# A nanobody against a Streptomyces Fic family toxin

The target is the toxin component of a Fic family toxin-antitoxin system from Streptomyces.

Target sequence: MTAQNLLALAGELPGDPACEDLSKLDAVLARPCARYLGREVCGTDWLKAAAMLETAVRLRPLEKHNDLFAWVIARVFLDMNGHWLDAPPEAALDLVSDSRHGRVTVPQIAARLRKWAAG

Starting nanobody, numbered sequentially along the chain: EVQLQESGGGLVQAGGSLRLSCAASGRTDSILAMGWFRQAPGKEREFVAEIIWVYGYTYYADSVKGRFTISRDNAKNTVYLQMNSLKPEDTAVYYCAADGADEFGPAYWGQGTQVTVSS

Folding the sequences together gives this model.
């Protein structure tokens, strides 16, 4: 997944919102590859998707629709890895809101995402 | 929302080929990805193949890689699954699925089409 891919996804959102700071997209893309003390921080696709969701919803790279963008980034990342989600709309909104407000950690976001795996 | 209609299933001898189609209707301008899953009797539904609408990325389950090809016809909002070198273990109900960008909704699913591969 590349910065160009994230820009393409943003273009599919309502109103095609502009990205005002491309460095924020680089920060989102850096989360899946993060290492700490020689260890990979996000060892599963679920943890990688959760980290990208959290970073996008907190940094808000677009002029609008950043909550939906964060959700779409996580869904498409998981789709690319064969993990399609079937989440109720209200539960997805709650997860993104909890992530934006710091009420859940990356592992907790990942656990919620995994619960919604379609297959 | 989005409605999905599968077609092209049937009975075929091992080593044969089939082409499945999935036509999307309704609010198709928001679709980000389409894919195929399958479910054999008494088994859990499993991922088969997908295409990311925005940039044409394709991904396949290991069990079908090299034998199945997913493709798209944007003019008809239709996705195809070309299944070659079919094996009895490919026998299943095949489901089309779609993910969208404009809401926090679940994936959309078709009703399924039966594929039976005789030995």
């Amino acid at each position: 997944m590349t910065a160009q891919n994230l820009l393409a996804l943003a273009g599919e959102l309502p109103g095609d919102p502009a990205c005002e700071d491309l460095s924020k997209l680089d920060a989102v893309l850096a989360r899946p590859c993060a290492r700490y003390l020689g260890r990979e921080v996000c060892g599963t696709d679920w943890l990688k998707a959760a980290a990208m969701l959290e970073t996008a919803v907190r940094l808000r790279p677009l002029e609008k629709h950043n909550d939906l963008f964060a959700w779409v980034i996580a869904r498409v990342f998981l789709d690319m890895n064969g993990h399609w989600l079937d989440a109720p709309p209200e539960a997805a909104l709650d997860l993104v809101s909890d992530s934006r407000h710091g009420r859940v950690t990356v592992p907790q976001i990942a656990a919620r995402l995994r619960k919604w795996a379609a297959g | 929302e989005v409605q999905l209609q599968e077609s092209g299933g049937g009975l075929v001898q091992a080593g044969g080929s089939l082409r499945l189609s999935c036509a999307a209707s309704g609010r198709t301008d928001s679709i980000l990805a389409m894919g195929w899953f399958r479910q054999a009797p008494g088994k859990e539904r499993e991922f088969v193949a997908e295409i990311i609408w925005v940039y044409g990325y394709t991904y396949y389950a290991d069990s079908v890689k090299g034998r199945f090809t997913i493709s798209r016809d944007n003019a008809k909002n239709t996705v195809y699954l070309q299944m070659n070198s079919l094996k009895p273990e490919d026998t299943a109900v095949y489901y089309c699925a779609a993910d969208g960008a404009d809401e926090f909704g679940p994936a959309y699913w078709g009703q399924g089409t039966q594929v039976t591969v005789s030995s």

The complexes described here are computer models, and every binding outcome is a prediction drawn from them rather than a measurement.

## CDR1, CDR2 and their surroundings

Q: If we swap V to Y at position 54 in the binder's CDR2, is it predicted to hold onto the target any differently?

A: Yes, its predicted hold weakens. V54 rests against target A8 and E12, whereas the tyrosine variant cannot be placed reliably on the target. A long aromatic side chain may be too much for this spot on the helix. The starting design remains the running best.

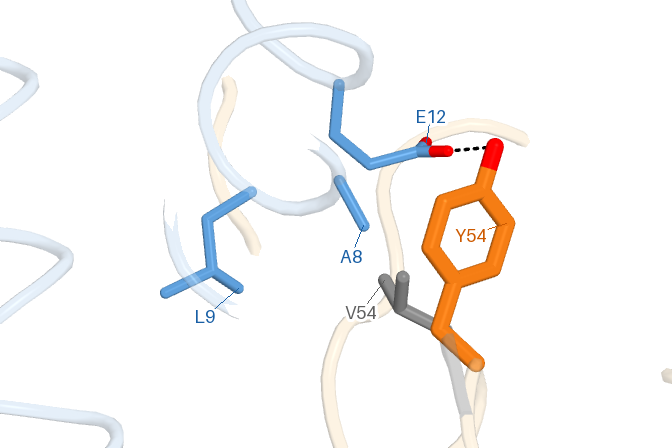
V to Y at position 54 near target A8, L9 and E12, with the old side chain gray, the new one orange and target residues blue. Dashes in these pictures mark polar contacts in a single prediction; the description keeps to bonds found in a majority of the models.

Q: How does predicted affinity respond to G to H at position 35 in CDR1, together with G to Q at position 100 in CDR3?

A: Predicted affinity falls. Binder G35 only grazes target W84, and the backbone of G100 hydrogen bonds to target R75. The variant has no dependable modelled pose. Replacing glycine adds bulk and restricts the backbone, but this step cannot show which substitution is responsible. Both are dropped.

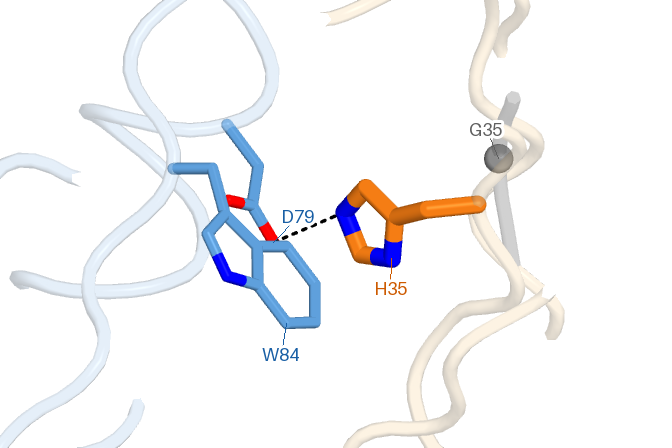
G to H at position 35, with target D79 and W84.

Q: Does L to Y at position 32 in CDR1 help or impair predicted binding?

A: Predicted binding is severely impaired. Binder L32 nestles against target L9, E12 and V72, a largely nonpolar patch well suited to leucine. With tyrosine, the modelled complex becomes uncertain, possibly because the rigid ring does not fit. Leucine stays.

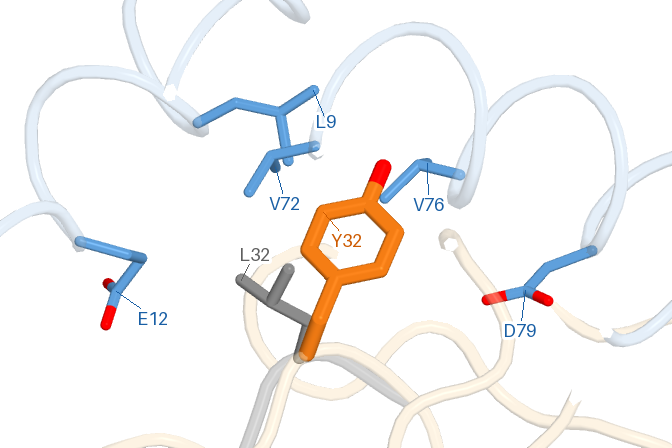
L to Y at position 32, with the variant overlaid on the earlier design's pose beside target L9, E12, V72, V76 and D79.

## The helix face from V72 to M80

Q: With Y to V at position 59 in CDR2 and D to W at position 99 in CDR3, is the variant a stronger or weaker predicted binder than the running best?

A: Stronger, by prediction. Binder D99 forms a salt bridge with target R75 and touches W84, but it also sits near the like charge of target D79. W99 gives up the salt bridge, lies against R75, V76, D79 and W84, and hydrogen bonds to D79. At binder position 59, contact moves from target N81 and G82 to M80.

Removing charge repulsion while covering more surface plausibly outweighs the losses, which include hydrogen bonds from binder E50 to W84 and from G100 to R75. Neither substitution can be credited alone, and both enter the running best.

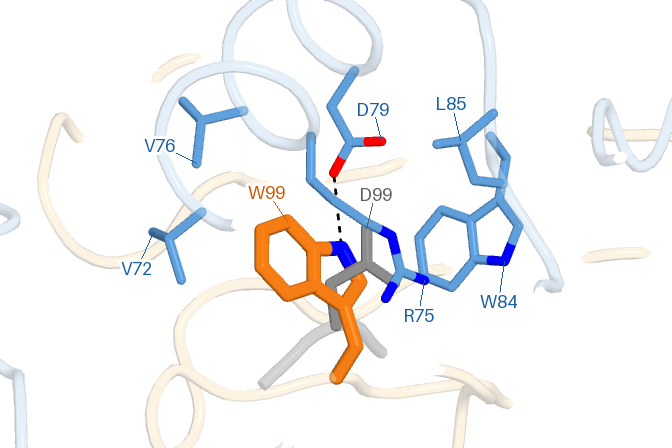
D to W at position 99, among target V72, R75, V76, D79, W84 and L85.

Q: Is it true that L to W at position 32 would leave predicted binding unaffected?

A: No, predicted binding drops sharply. The leucine's site beside target L9 and E12 now has to take an even larger ring than tyrosine, and again no trustworthy pose emerges. Both results suggest that shape matters here as well as hydrophobicity. L32 is retained.

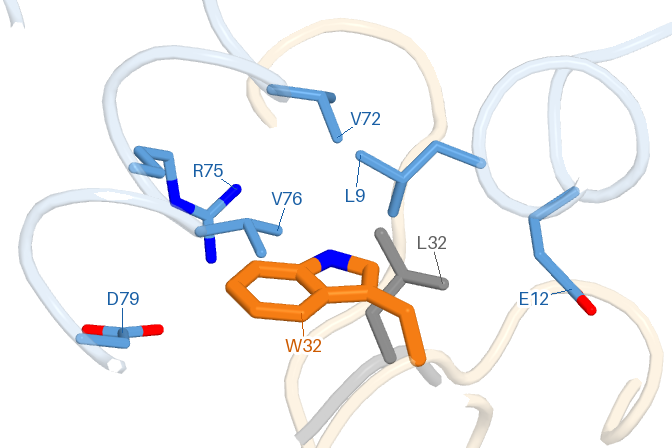
L to W at position 32, with target L9, E12, V72, R75, V76 and D79.

Q: If we swap W to Y at position 99, does the binder's predicted hold change?

A: Not really; it is predicted to be much as before. Tyrosine loses contact with target V76 but still lies against R75, D79 and W84, and keeps a hydrogen bond to D79. Binder W109 also gains one to target D86. Either large aromatic with a hydrogen bond donor seems to serve, and the running best keeps W99.

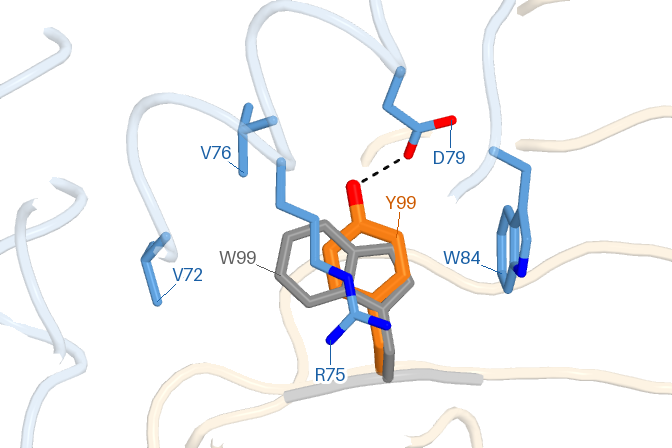
W to Y at position 99, beside target V72, R75, V76, D79 and W84.

## The target loop from W84 to D86

Q: What change in predicted affinity results from A to S at position 107 in CDR3?

A: Predicted affinity rises greatly. Binder A107 simply touches target W84. Serine hydrogen bonds to target R75, W84 and the backbone of L85, while its own backbone bonds to D86. Binder W109 also bonds to D86, and A33 regains contact with W84, although V54 and Y55 lose some packing.

A hydroxyl can both donate and accept hydrogen bonds while adding little bulk, which probably suits this cluster of polar groups. S107 joins the running best.

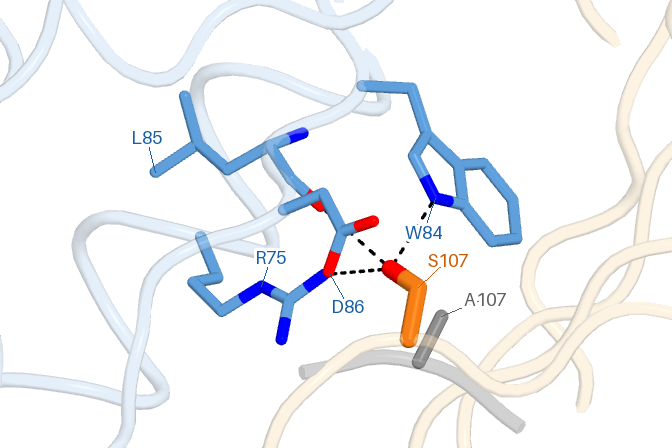
A to S at position 107, with target R75, W84, L85 and D86.

Q: Does S to G at position 107 help or impair predicted binding?

A: Predicted binding is badly impaired. Glycine only brushes target R75. The serine's hydrogen bonds disappear, as does the bond from binder W109 to target D86, and new packing by binder Y55 and P106 does not make up for them. Alanine and glycine are both small, so serine's advantage likely lies in its hydroxyl. S107 stays.

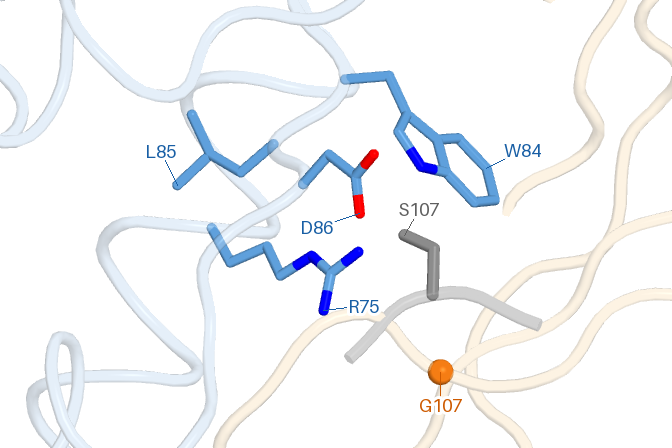
S to G at position 107, with target R75, W84, L85 and D86.

Q: With A to V at position 97 in CDR3, is the variant a stronger or weaker predicted binder than the running best?

A: Neither; the two are predicted to be about on par. Both side chains touch target W84, and although binder L32 picks up contact with target L9, the valine itself finds no new partner. The extra bulk seems merely tolerated, and A97 is kept.

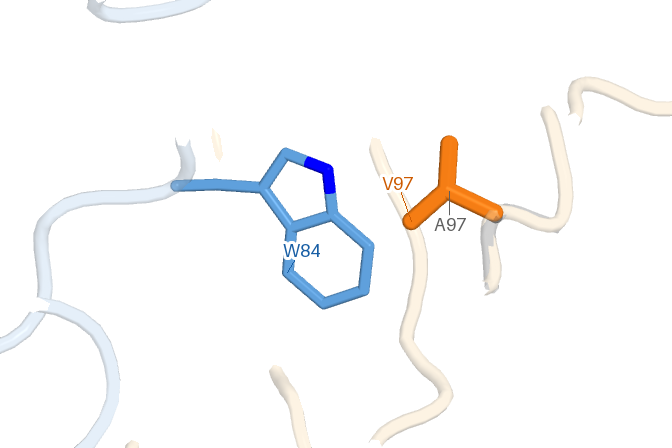
A to V at position 97, next to target W84.

## The N-terminal helix and the M80 patch

Q: Is it true that V to I at position 54 would leave predicted binding unaffected?

A: No, predicted binding rises. In the running best, binder V54 touches only target E12. Isoleucine reaches A8 and L9 as well. Binder L32 gains contact with L9, while Y55 loses it. Given the earlier tyrosine result, this site appears to reward a little more aliphatic reach but not a bulky ring. I54 is carried forward.

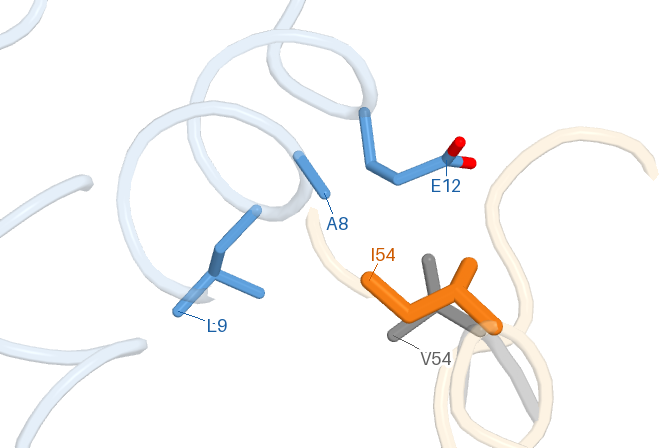
V to I at position 54, against target A8, L9 and E12.

Q: If we swap Y to F at position 55 in CDR2 and W to H at position 99, is the binder predicted to hold on any differently?

A: Yes, it is predicted to lose some hold. Without the hydroxyl, binder F55 gives up the hydrogen bond to the backbone of target N5, though it touches N5, L9 and M80. Binder H99 hydrogen bonds to target D79, W84 and the L85 backbone, but no longer packs against V72, V76 or D79. Binder S107 also loses its bond to R75.

The smaller ring at 99 and the disturbed serine network may explain the decline, but the two substitutions are not separated. Neither is kept.

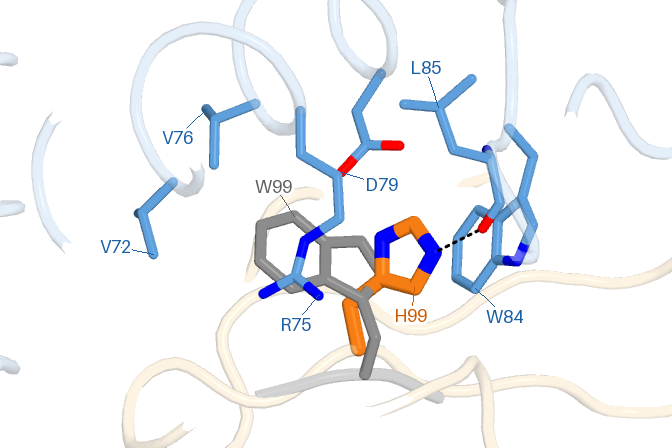
W to H at position 99, among target V72, R75, V76, D79, W84 and L85.

Q: How does predicted affinity respond to Y to P at position 55?

A: Predicted affinity holds about steady. Proline abandons both the hydrogen bond and the packing with target N5 and touches M80 instead, while binder I54 takes up contact with N5. That bond therefore seems dispensable, at least when nearby packing adjusts. The running best keeps Y55.

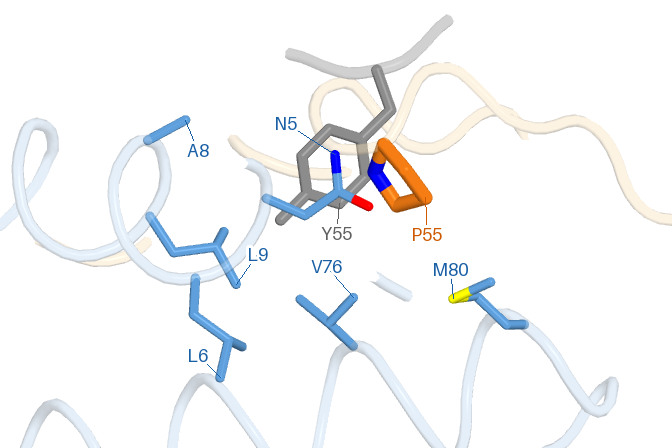
Y to P at position 55, with target N5, L6, A8, L9, V76 and M80.

Q: Does I to Y at position 52 in CDR2 help or impair predicted binding?

A: Predicted binding is heavily impaired. Binder I52 sits against target D79 and M80. Tyrosine keeps both contacts, reaches V76 and adds a hydrogen bond to D79, so its own contacts do not explain the result. Elsewhere, binder V59 parts from target M80 and F37 from A118, hinting that the ring disturbs the wider fit. I52 stays.

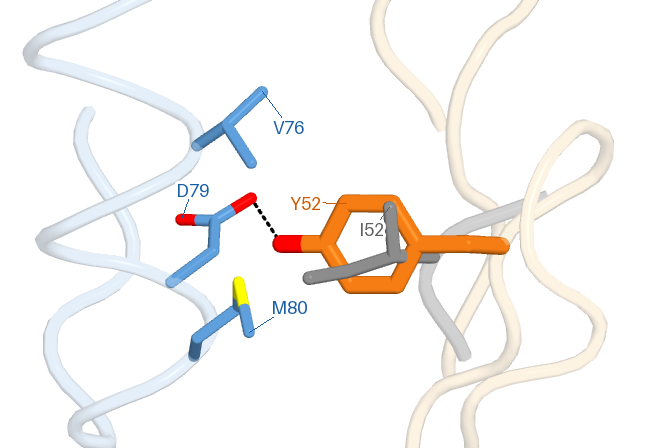
I to Y at position 52, beside target V76, D79 and M80.

## Around W84 and along CDR3

Q: With G to N at position 35, is the variant a stronger or weaker predicted binder than the running best?

A: Much weaker, by prediction. Glycine skims target W84, and asparagine makes no consistent target contact. Binder A33 and E50 lose their packing on W84, and S107 loses its hydrogen bond to it, although W109 gains contact. A side chain at 35 probably changes how W84 sits among its neighbours, which also fits the earlier variant containing H35. Glycine is retained.

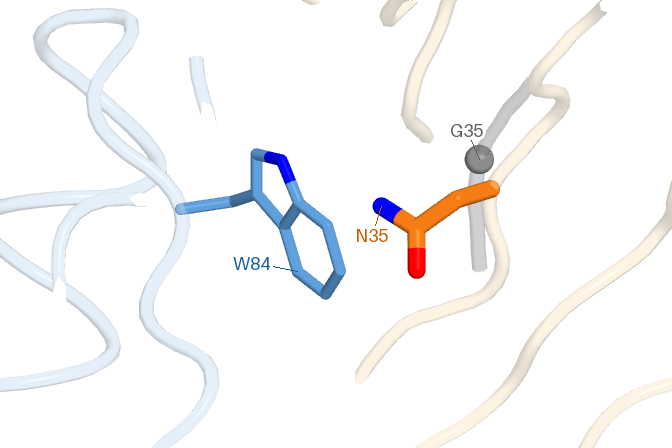
G to N at position 35, near target W84.

Q: Is it true that P to F at position 106 in CDR3 would leave predicted binding unaffected?

A: No, predicted binding drops steeply. Binder P106 rests on target P89, and its backbone hydrogen bonds to R75. Phenylalanine makes only glancing contact with R75, W84 and P89, and the whole binder shifts. Binder E50 gains a salt bridge to R75, but L32, A33 and F37 lose contact with target L9, W84 and A118, respectively. Proline's compact, rigid ring may hold CDR3 in a suitable shape, and P106 stays.

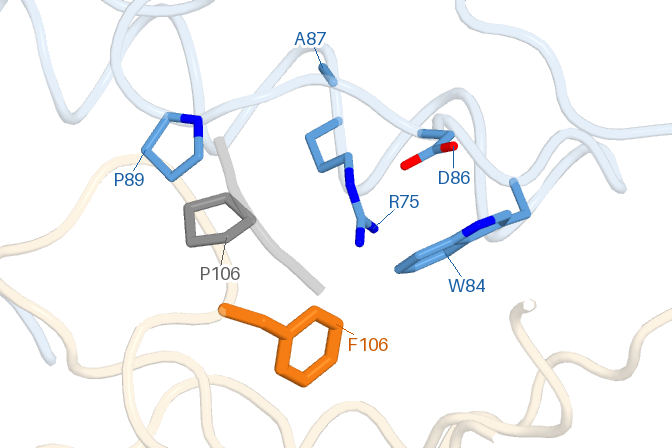
P to F at position 106, with target R75, W84, D86, A87 and P89.

Q: If we swap D to G at position 102 in CDR3, does the binder's predicted hold change?

A: Not really; the prediction is about the same. Aspartate and glycine both make only fleeting contact with target P14 and L68, so this side chain appears to contribute little. D102 is kept.

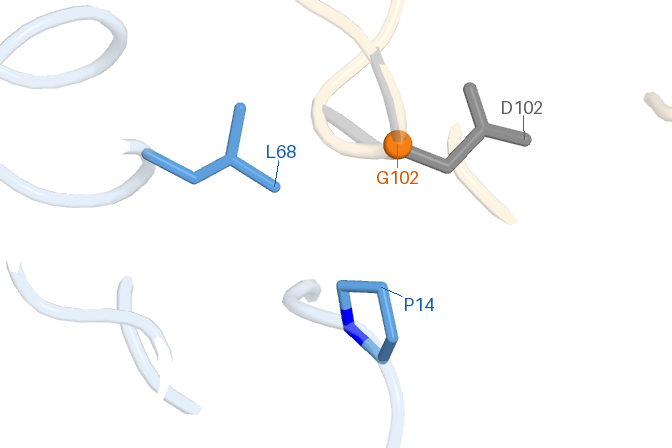
D to G at position 102, near target P14 and L68.

## The final design and what the target favors

The best design overall carries V to I at position 54, Y to V at position 59, D to W at position 99 and A to S at position 107. It is predicted to bind far better than the start, and its interface is modelled with confidence.

Final sequence: EVQLQESGGGLVQAGGSLRLSCAASGRTDSILAMGWFRQAPGKEREFVAEIIWIYGYTVYADSVKGRFTISRDNAKNTVYLQMNSLKPEDTAVYYCAAWGADEFGPSYWGQGTQVTVSS

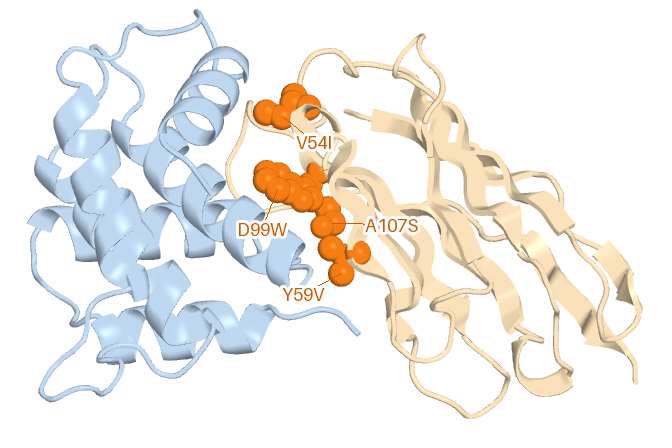
The whole final complex, with the target pale blue, the binder pale orange and the side chains that differ from the start as orange spheres.

Around target R75, D79 and W84, the predictions favor a small hydroxyl side chain at binder position 107 and a large aromatic hydrogen bond donor, W or Y, at 99. They also favor glycine at 35, apparently to leave W84 undisturbed, and proline at 106.

Against the target's helices, they favor medium aliphatic side chains: L32 and I54 near target L9 and E12, and I52 near M80. Binder V59 also touches M80, though its contribution is not isolated. Binder F104 covers a patch that includes target L68, W71, L93 and V96, but no step tests it. Positions 55, 97 and 102 each tolerate a substitution without predicted gain.

The predictions argue against aromatic rings at binder positions 32, 52, 54 and 106, added bulk at 35, and losing the hydroxyl at 107. An extra contact seems worthwhile only when it preserves the surrounding fit.